Antibody recognition of a DUF211 domain-containing protein from the TACK group

Target sequence: MSETRESVLITRLVLDVLKPHQPDIVEFSKRLAGVKGVRRVDSSVLEMDAETETVKLIIDGNDLDVEVIGETIKALGGAIHSVDATVVEKIERKR

Starting Fv, with heavy (HC) and light (LC) chains each numbered sequentially: VH: EVQLVESGGGLVQPGGSLRLSCAASGFTVGSKGMSWVRQAPGKGPEWVANILVADGLTHYVDSVKGRFTISRDNAKNSLYLQMNSLRAEDTAVYYCARISWYSSAFDYWGQGTLVTVSS VL: DIQMTQSPSSLSASVGDRVTVTCRASEFISYNLNWYQQKPGKAPKVLIYAANRLQSGVPSRFSGSGSGTDFTLTISSLQPEDFATYYCQQIQGDPYTFGQGTKLEIK

Structure prediction before any mutation:
Amino acid sequence: MSETRESVLITRLVLDVLKPHQPDIVEFSKRLAGVKGVRRVDSSVLEMDAETETVKLIIDGNDLDVEVIGETIKALGGAIHSVDATVVEKIERKR
Amino acid sequence: EVQLVESGGGLVQPGGSLRLSCAASGFTVGSKGMSWVRQAPGKGPEWVANILVADGLTHYVDSVKGRFTISRDNAKNSLYLQMNSLRAEDTAVYYCARISWYSSAFDYWGQGTLVTVSS
Amino acid sequence: DIQMTQSPSSLSASVGDRVTVTCRASEFISYNLNWYQQKPGKAPKVLIYAANRLQSGVPSRFSGSGSGTDFTLTISSLQPEDFATYYCQQIQGDPYTFGQGTKLEIK
């Protein structure tokens, strides 16, 4: 019997997000930072239109759950326009 | 390879009940947002219900609230729709669909199962 | 509920034609719009998300444009496999409503 245990975790996610003007970027970012596993949210407005803002999000953490992050962004009225980068780390090795 | 296979459709009288099943393969059903979408003959699709990853939150279209329940069983890797108090307007093909985490679109669908509510 | 109205309801076109389908939302939905293709007897298949982003595996002849309330799906050079019904869907808020569809026929 072979026991191989590898954990492959997402530790950084970079997103281009289209959000409505409300909630503002501060409230938007605080709500994302409340997601389990998120340690840091770095958000920047890249472009501002009459109805929307384009925001670059850099999300750092331990074992980020992209499903919960996506659900949270959607609940805040945002739409992910692109997934621009990710960092994935392997933290366990079998023998 | 992601696959979704619906079953449990059939003919039922108004006021009756049916339970639809959706067997998932190629992913863990509890790790993704999932949805039921229906399509009446000759009509466009209509979103029915979602079950999300965060806390298993569920959402329903108003016309089915209190009558339909979306649920999942991770051990059987399956999604369910319990349909009670069925009405003629519930007649449709019912699709199981997976919600994309980034686009919120339904990126994988099953083949559908037909539910007919008629006397 | 947000209503989605598609135009035209049907159209005929030849292989090689440029085809345009429109979708109008009854209220502001930003970029929260998806496009689906459905062939008879099959489930819908997503083509475009976030109004203008191409789904992986979808041919580049498909494109989407628009924001707010008015949206367009374009097929730049129609192929035989593109004859289908096309639906838009808003995801701004539940219920996540679809348009009534545009049927695209050959000839």

All structures and binding effects described here were computed predictions rather than measurements.

Mutant 1. Changing HC serine 31 to lysine (CDR-H1), HC tyrosine 102 to phenylalanine (CDR-H3) and LC serine 30 to glycine (CDR-L1) was predicted to be advantageous over the starting design. HC Phe102 still packed against target Ile80 but no longer against Val83, HC Lys31 only grazed target Glu67, as serine had, and LC Gly30 gave up a faint contact with target Thr52. Removing a hydroxyl may have suited the nonpolar patch, but the contacts did not explain the gain. This mutant became the reference, the basis for further edits and comparisons.

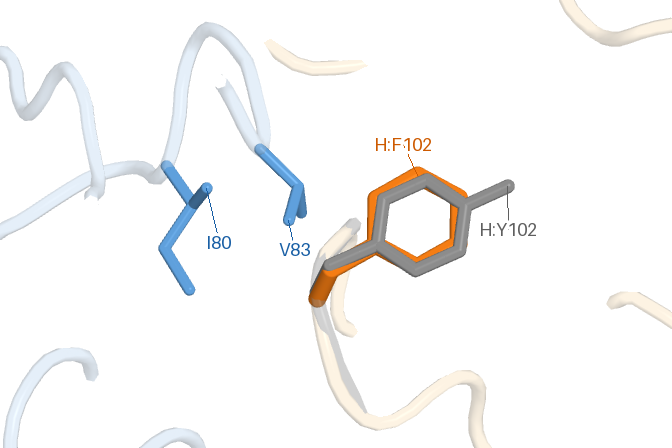
HC tyrosine 102 to phenylalanine, with the old side chain gray, the new one orange and target Ile80 and Val83 blue. In every panel, a dashed line is a polar contact in that particular model; the description keeps to bonds found in a majority of the models.

Mutant 2. HC phenylalanine 102 to leucine, with LC isoleucine 91 to tryptophan in CDR-L3, was predicted to be tolerated, with no real change. HC Leu102 still lay against target Ile80, suggesting that this contact did not need a ring. LC Trp91 stayed against target Lys74, although hydrogen bonds to that lysine from the LC 91 backbone and LC Tyr96 disappeared. Neither edit was kept.

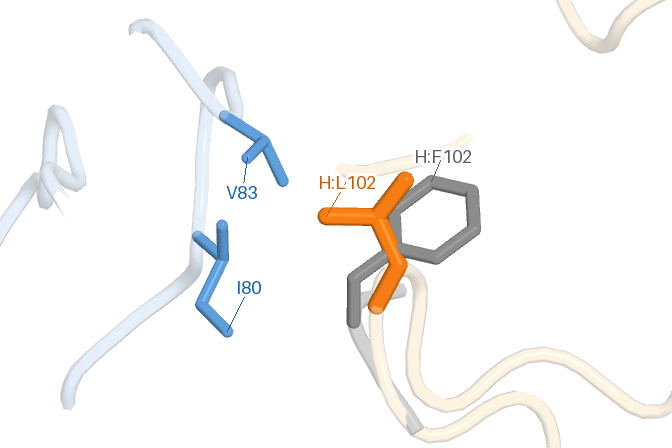
HC phenylalanine 102 to leucine, beside target Ile80 and Val83.

Mutant 3. Together, HC lysine 31 to serine, HC valine 53 to serine (CDR-H2) and LC tyrosine 31 to lysine (CDR-L1) were predicted to be severely damaging. HC Val53 had rested on Glu67 and Val68 of the target helix; serine traded this packing for an extra hydrogen bond to target Glu71. LC Lys31 reached target Leu18 but no longer Thr52, and LC Asn32 lost its bond to the target Gly77 backbone. Either chain could have contributed, and the reference stood.

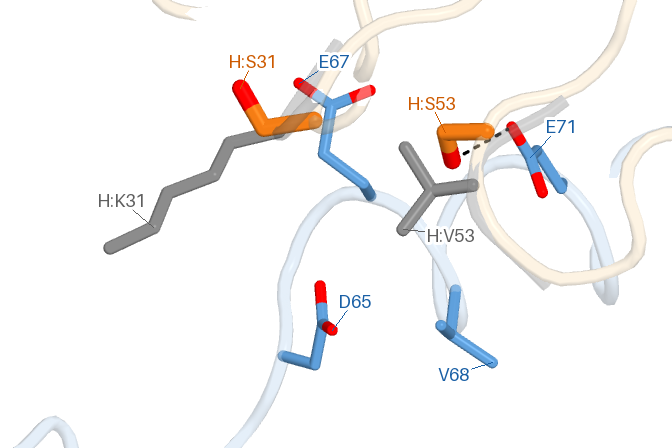
HC valine 53 to serine and lysine 31 to serine, with target Asp65, Glu67, Val68 and Glu71.

Mutant 4. HC alanine 54 to proline in CDR-H2 was paired with HC phenylalanine 102 to tyrosine, with a strongly damaging predicted effect. The complex could not be modelled reliably, so the new contacts were unknown. HC Ala54 had touched target Val68 and hydrogen-bonded through its backbone to target Glu71. Proline lacks an amide hydrogen and restricts the backbone, making it a likelier cause than the tyrosine that the starting design had accommodated. Both edits were dropped.

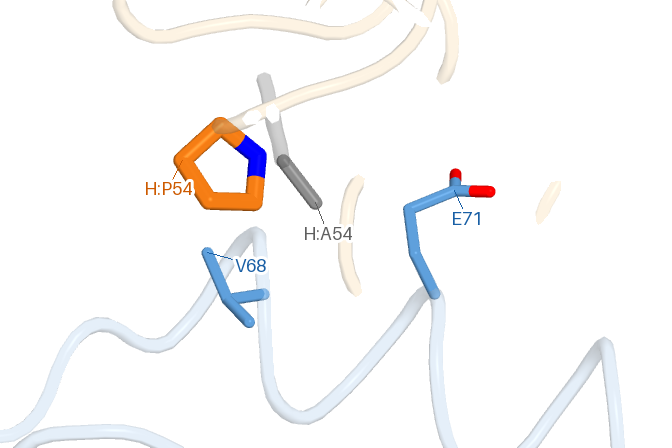
HC alanine 54 to proline, near target Val68 and Glu71.

Mutant 5. On its own, HC valine 53 to serine was predicted to be severely damaging. Serine retained the contact with target Glu67 and the backbone bond to target Glu71, and added a second bond to that glutamate, but lost target Val68. The new hydrogen bond apparently could not repay the loss of nonpolar packing, perhaps because both partners had to give up bonds to water. The reference kept its valine.

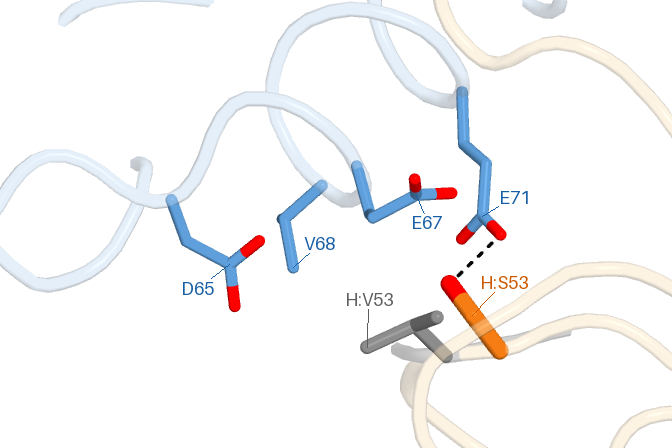
HC valine 53 to serine, facing target Asp65, Glu67, Val68 and Glu71.

Mutant 6. For HC glycine 33 to tyrosine (CDR-H1) with LC tyrosine 31 to glutamate, the predicted effect was highly damaging. Where glycine had only skimmed the helix, HC Tyr33 pressed on target Glu71, and HC Val53 parted from target Val68, possibly displaced by the added bulk. LC Glu31 kept target Leu18, lost Thr52 and hydrogen-bonded to target His81. The two effects could not be separated, and neither edit was retained.

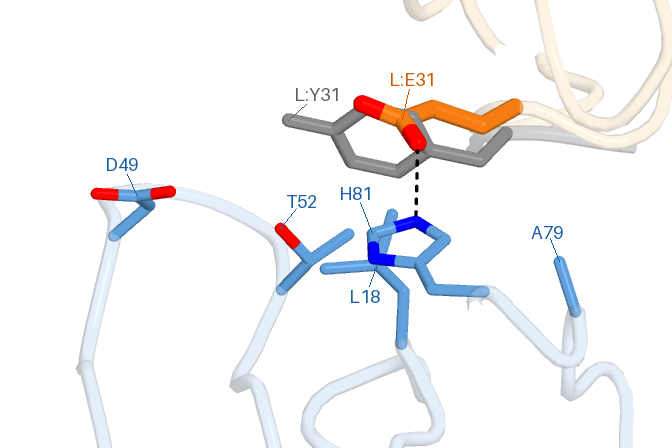
LC tyrosine 31 to glutamate, among target Leu18, Asp49, Thr52, Ala79 and His81.

Mutant 7. The single edit of LC glutamine 92 to tyrosine, in CDR-L3, was predicted to be advantageous. Glutamine had scarcely reached Gly77 in a target loop, whereas tyrosine packed against it. Glycine leaves its backbone exposed, and a flat ring probably covered that surface better than a flexible polar chain. This mutant became the reference.

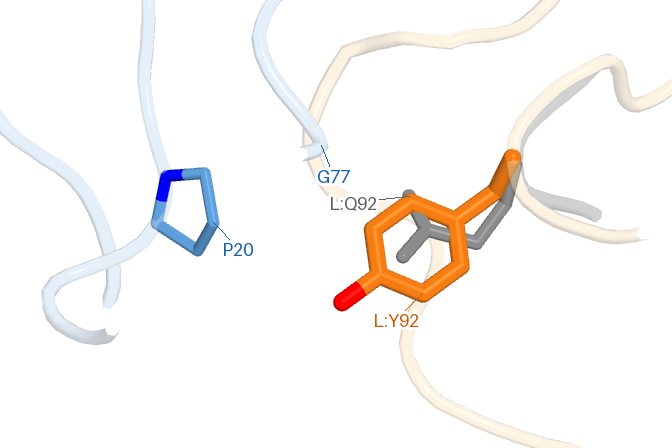
LC glutamine 92 to tyrosine, with target Pro20 and Gly77.

Mutant 8. HC leucine 57 to glutamate (CDR-H2) and LC proline 95 to threonine (CDR-L3) were jointly predicted to be advantageous. Neither position held a persistent target contact before or after, but the backbone of LC Gly93 gained a hydrogen bond to target Lys74. Removing the nearby proline may have let the loop settle around the lysine, although a contribution from the HC edit could not be excluded. Both entered the reference.

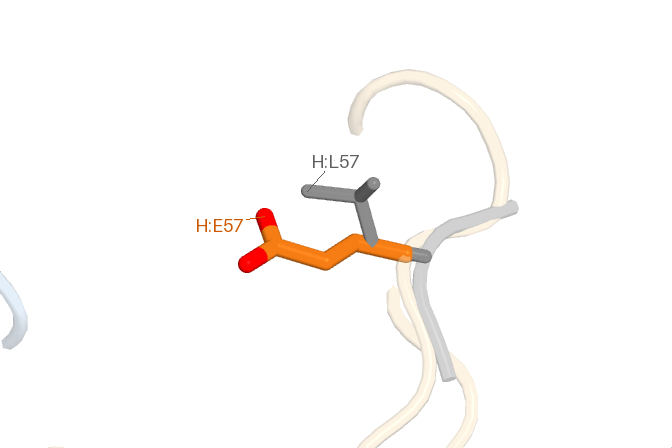
HC leucine 57 to glutamate, with no target residue near enough to be drawn.

Mutant 9. Two CDR-H3 edits, HC tryptophan 101 to leucine and HC serine 104 to aspartate, were predicted to be severely damaging. No dependable binding arrangement emerged. HC Trp101 had spanned target Leu13, Val66, Glu67, Ile80 and Val83, a largely nonpolar surface formed by helix and strands, which leucine was probably too small to cover. HC Ser104 had lain against target Lys74, and a charge there may have carried its own cost. The reference was unchanged.

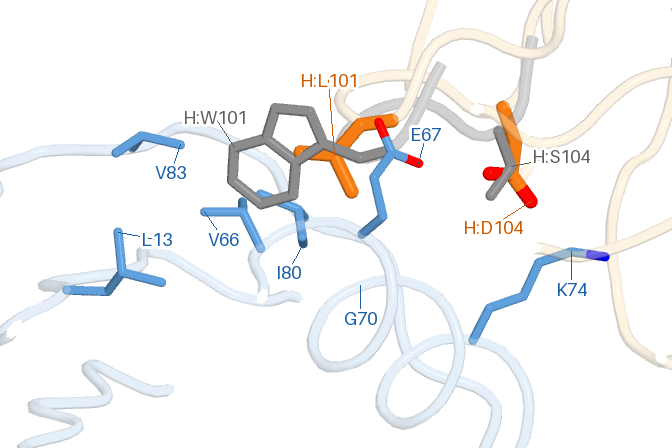
HC tryptophan 101 to leucine and serine 104 to aspartate, with target Leu13, Val66, Glu67, Lys74, Ile80 and Val83.

Mutant 10. When HC phenylalanine 102 to leucine accompanied LC tyrosine 31 to arginine, the predicted effect was neutral. Leucine again preserved contact with target Ile80. LC Arg31 kept target Leu18 and exchanged packing on Thr52 for a salt bridge to target Asp49. LC Ser67 and Gly68 gained bonds to target Glu51, while LC Asn32 lost one to the target Gly78 backbone. Gains and losses seemed to balance, and the reference remained.

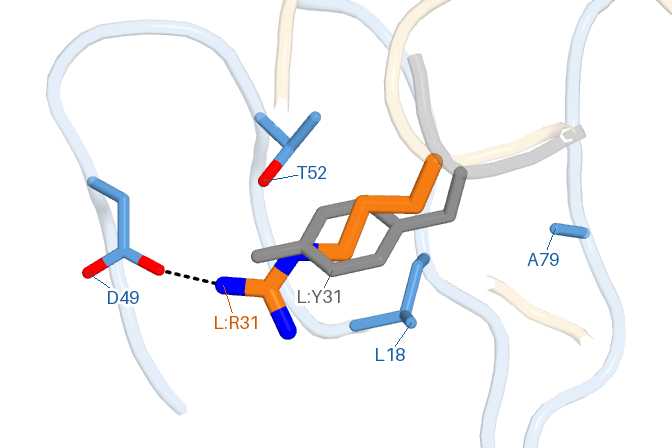
LC tyrosine 31 to arginine, near target Leu18, Asp49, Thr52 and Ala79.

Mutant 11. Three LC edits, phenylalanine 28 to asparagine and tyrosine 31 to serine in CDR-L1 and tyrosine 96 to leucine in CDR-L3, were predicted to be damaging. LC Phe28 had covered target Pro20 and Glu51, but asparagine merely brushed Glu51. LC Ser31 lost target Thr52, and LC Leu96 hardly reached target Lys74, which also lost packing from HC Ser104 and LC Ile91. Removing three rings probably left the interface less well filled. None of the edits was kept.

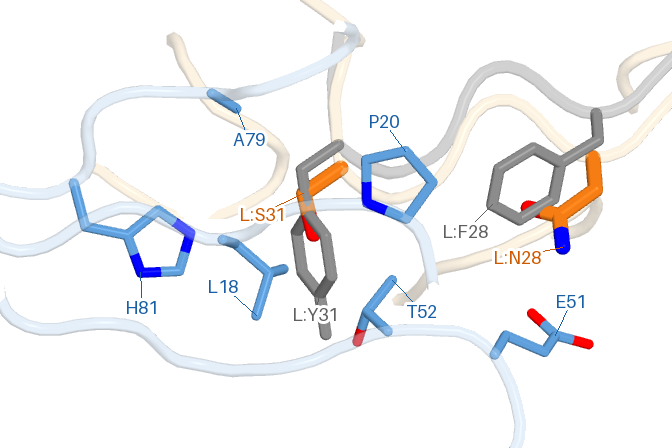
LC tyrosine 31 to serine and phenylalanine 28 to asparagine, with target Leu18, Pro20, Glu51 and Thr52.

Mutant 12. Combining LC tyrosine 49 to isoleucine, in the framework, with LC isoleucine 91 to phenylalanine was predicted to be advantageous. LC Phe91 preserved both the packing and the backbone bond to target Lys74 and extended to target Ala79. LC Ile49 gave up marginal contacts with target Ile80 and His81, while HC Phe102 spread onto target His81, Ser82 and Val83. The smaller framework residue may have made room as the new ring filled a gap, but neither edit was tested alone. Both passed into the reference.

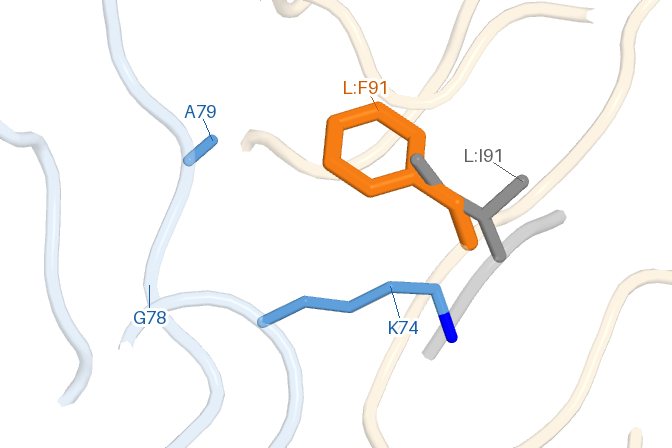
LC isoleucine 91 to phenylalanine, beside target Lys74, Gly78 and Ala79.

Mutant 13. HC valine 53 to serine plus LC tyrosine 92 to glutamine was predicted to be strongly damaging. Serine again added a bond to target Glu71 while leaving Glu67 and Val68, and glutamine fell away from target Gly77. LC Asn32 also lost its contacts with target Gly78 and Ala79, and LC Phe28 with target Pro20. The result agreed with the single edits at these two positions, and the reference was retained.

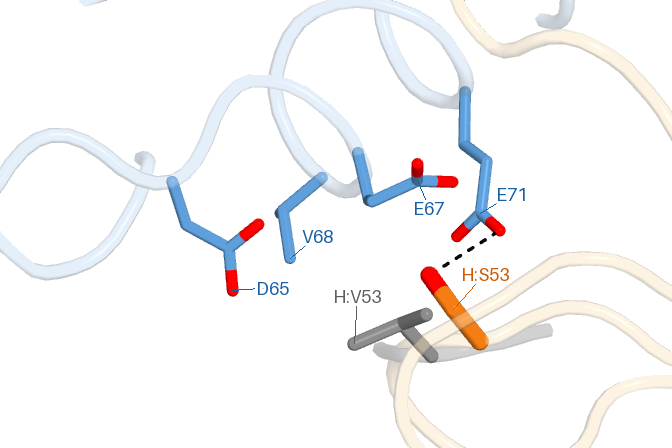
HC valine 53 to serine, alongside target Asp65, Glu67, Val68 and Glu71.

Mutant 14. HC leucine 52 to phenylalanine (CDR-H2), HC phenylalanine 102 to isoleucine and LC phenylalanine 91 to tyrosine were predicted to be tolerated as a set, without clear gain or loss. HC Phe52 still packed against target Glu71, and LC Tyr91 reproduced the contacts with target Lys74 and Ala79. HC Ile102 released target His81 and Ser82 but held Ile80 and Val83, suggesting that the nonpolar contacts mattered more. The edits were not carried forward.

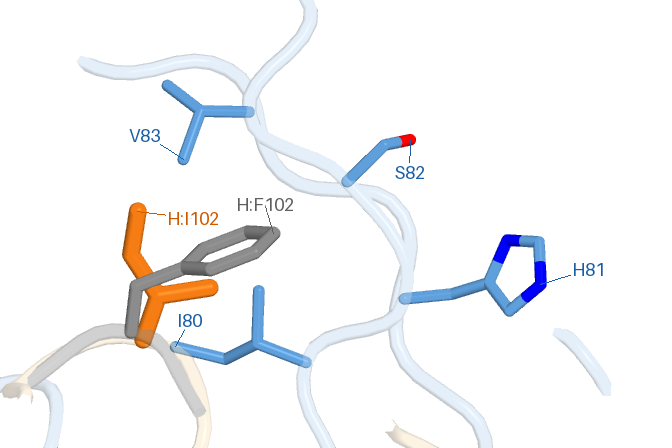
HC phenylalanine 102 to isoleucine, with target Ile80, His81, Ser82 and Val83.

Mutant 15. Pairing HC valine 53 to serine with LC tyrosine 31 to phenylalanine was predicted to be damaging. LC Phe31 maintained the packing on target Leu18 and Thr52. HC Ser53 gained its bond to target Glu71 but lost Glu67 and Val68, and neighbouring HC Ala54 lost both target Val68 and Glu71. Serine was the likely cause, though the contacts did not explain why the penalty was milder than in other mutants carrying it. The reference stood.

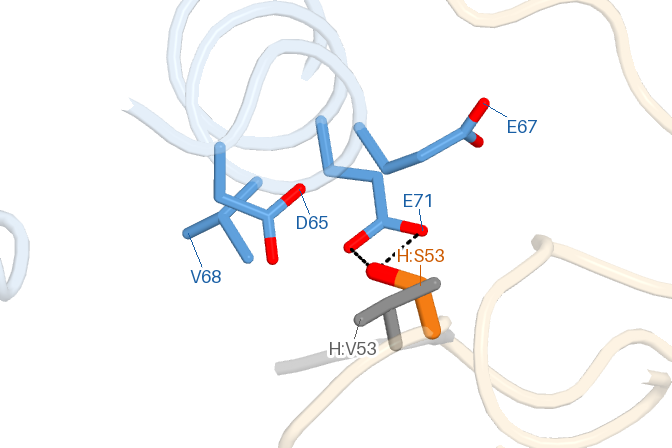
HC valine 53 to serine, shown against target Asp65, Glu67, Val68 and Glu71.

Mutant 16. HC leucine 52 to histidine, HC tryptophan 101 to leucine and LC asparagine 52 to glutamine (CDR-L2) formed a combination predicted to be severely damaging. The antibody could not be placed with confidence. In the reference, HC Leu52 had rested on target Glu71 and LC Asn52 had hydrogen-bonded to target His81. Loss of the broad tryptophan contact, shared with mutant 9, was the leading suspect, although it was never isolated. All three edits were discarded.

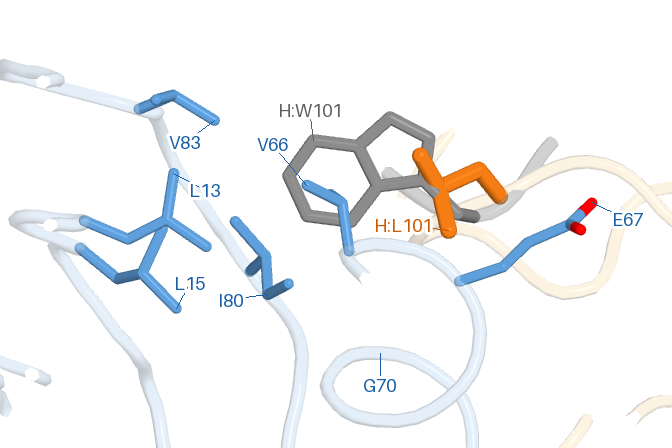
HC tryptophan 101 to leucine, among target Leu13, Leu15, Val66, Glu67, Ile80 and Val83.

Mutant 17. With HC glycine 33 to glutamate and HC phenylalanine 102 to proline, the predicted outcome was highly damaging. HC Glu33 formed a salt bridge with target Lys74 but sat close to the like charge of target Glu71, and the lysine lost contacts with HC Ser104 and the LC Thr95 backbone. HC Pro102 kept only target Ile80 and Val83. Isoleucine had been tolerated with those same contacts, so charge repulsion, crowding or proline's backbone constraint seemed better explanations. The reference was unchanged.

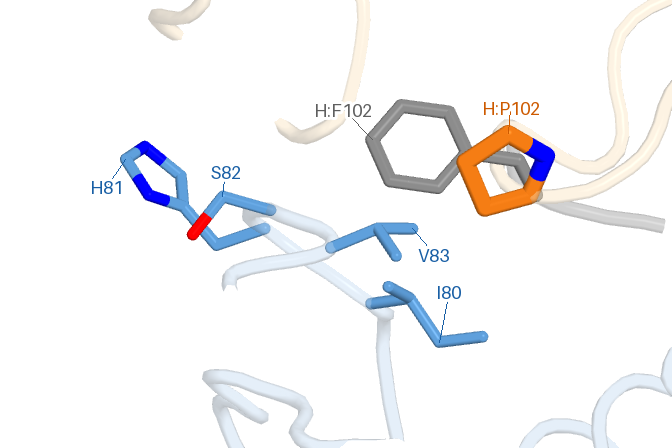
HC phenylalanine 102 to proline, beside target Ile80, His81, Ser82 and Val83.

Mutant 18. LC tyrosine 31 to lysine and LC tyrosine 92 to glutamine were together predicted to be damaging. Lysine kept target Leu18 but not Thr52, and glutamine only skirted target Lys74 and Gly77. LC Phe28 left target Pro20, and hydrogen bonds from LC Asn32 and Asn52 to target Gly78 and His81, respectively, disappeared. Replacing two rings with flexible polar chains appeared to loosen the LC face. Neither edit was adopted.

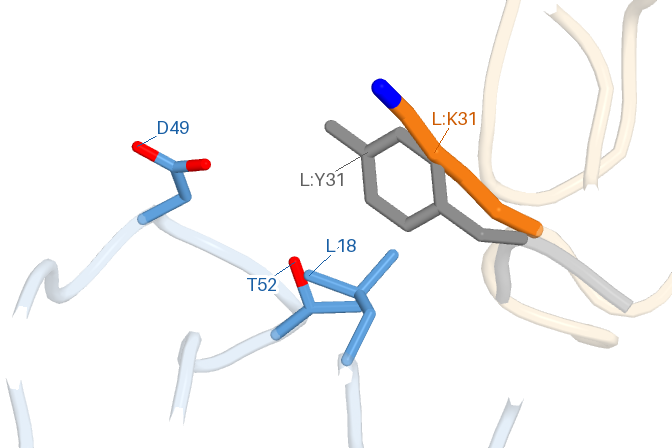
LC tyrosine 31 to lysine, near target Leu18, Asp49 and Thr52.

The best design overall was mutant 12, predicted to be far better than the start. It carried HC Lys31, Glu57 and Phe102, together with LC Gly30, Ile49, Phe91, Tyr92 and Thr95, and its interface was modelled with confidence.

Final sequence: VH: EVQLVESGGGLVQPGGSLRLSCAASGFTVGKKGMSWVRQAPGKGPEWVANILVADGETHYVDSVKGRFTISRDNAKNSLYLQMNSLRAEDTAVYYCARISWFSSAFDYWGQGTLVTVSS VL: DIQMTQSPSSLSASVGDRVTVTCRASEFIGYNLNWYQQKPGKAPKVLIIAANRLQSGVPSRFSGSGSGTDFTLTISSLQPEDFATYYCQQFYGDTYTFGQGTKLEIK

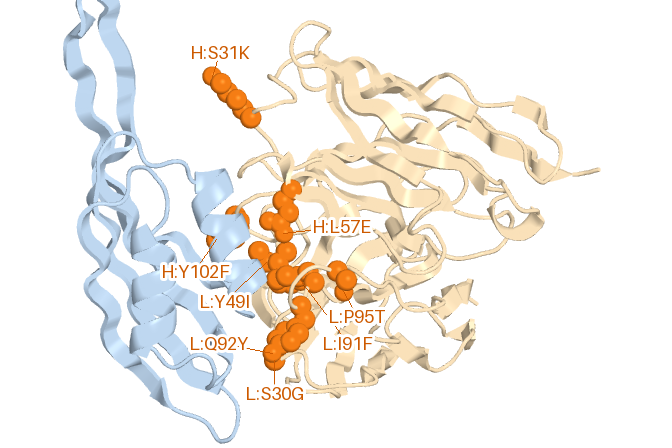
The whole final complex, with the target pale blue, the binder pale orange and side chains that differ from the start as orange spheres.

On the HC side, the predictions favored nonpolar packing: Trp101 across the target patch of Leu13, Val66, Ile80 and Val83, and a hydrophobic residue at 102 against target Ile80, where leucine or isoleucine could stand in for phenylalanine. Along the target helix, they favored HC Val53 and Ala54, with side chains on target Val68 and backbones bonded to target Glu71. The salt bridge from HC Lys32 to target Glu67 was present in the final model but never tested.

On the LC side, they favored aromatic rings, most clearly Tyr92 over target Gly77 and, on the evidence of combined edits, phenylalanine or tyrosine at 91 and Tyr96 around target Lys74, which also accepted the CDR-L3 backbone as a hydrogen-bonding partner. LC Phe28 and Tyr31 covered target Pro20, Leu18 and Thr52, with arginine a tolerated alternative at LC 31. The clearest edit to avoid was serine at HC 53. Combinations with leucine at HC 101, proline at HC 54 or 102, or tyrosine or glutamate at HC 33 also fared poorly. In these predictions, a new hydrogen bond or salt bridge seldom made up for lost packing.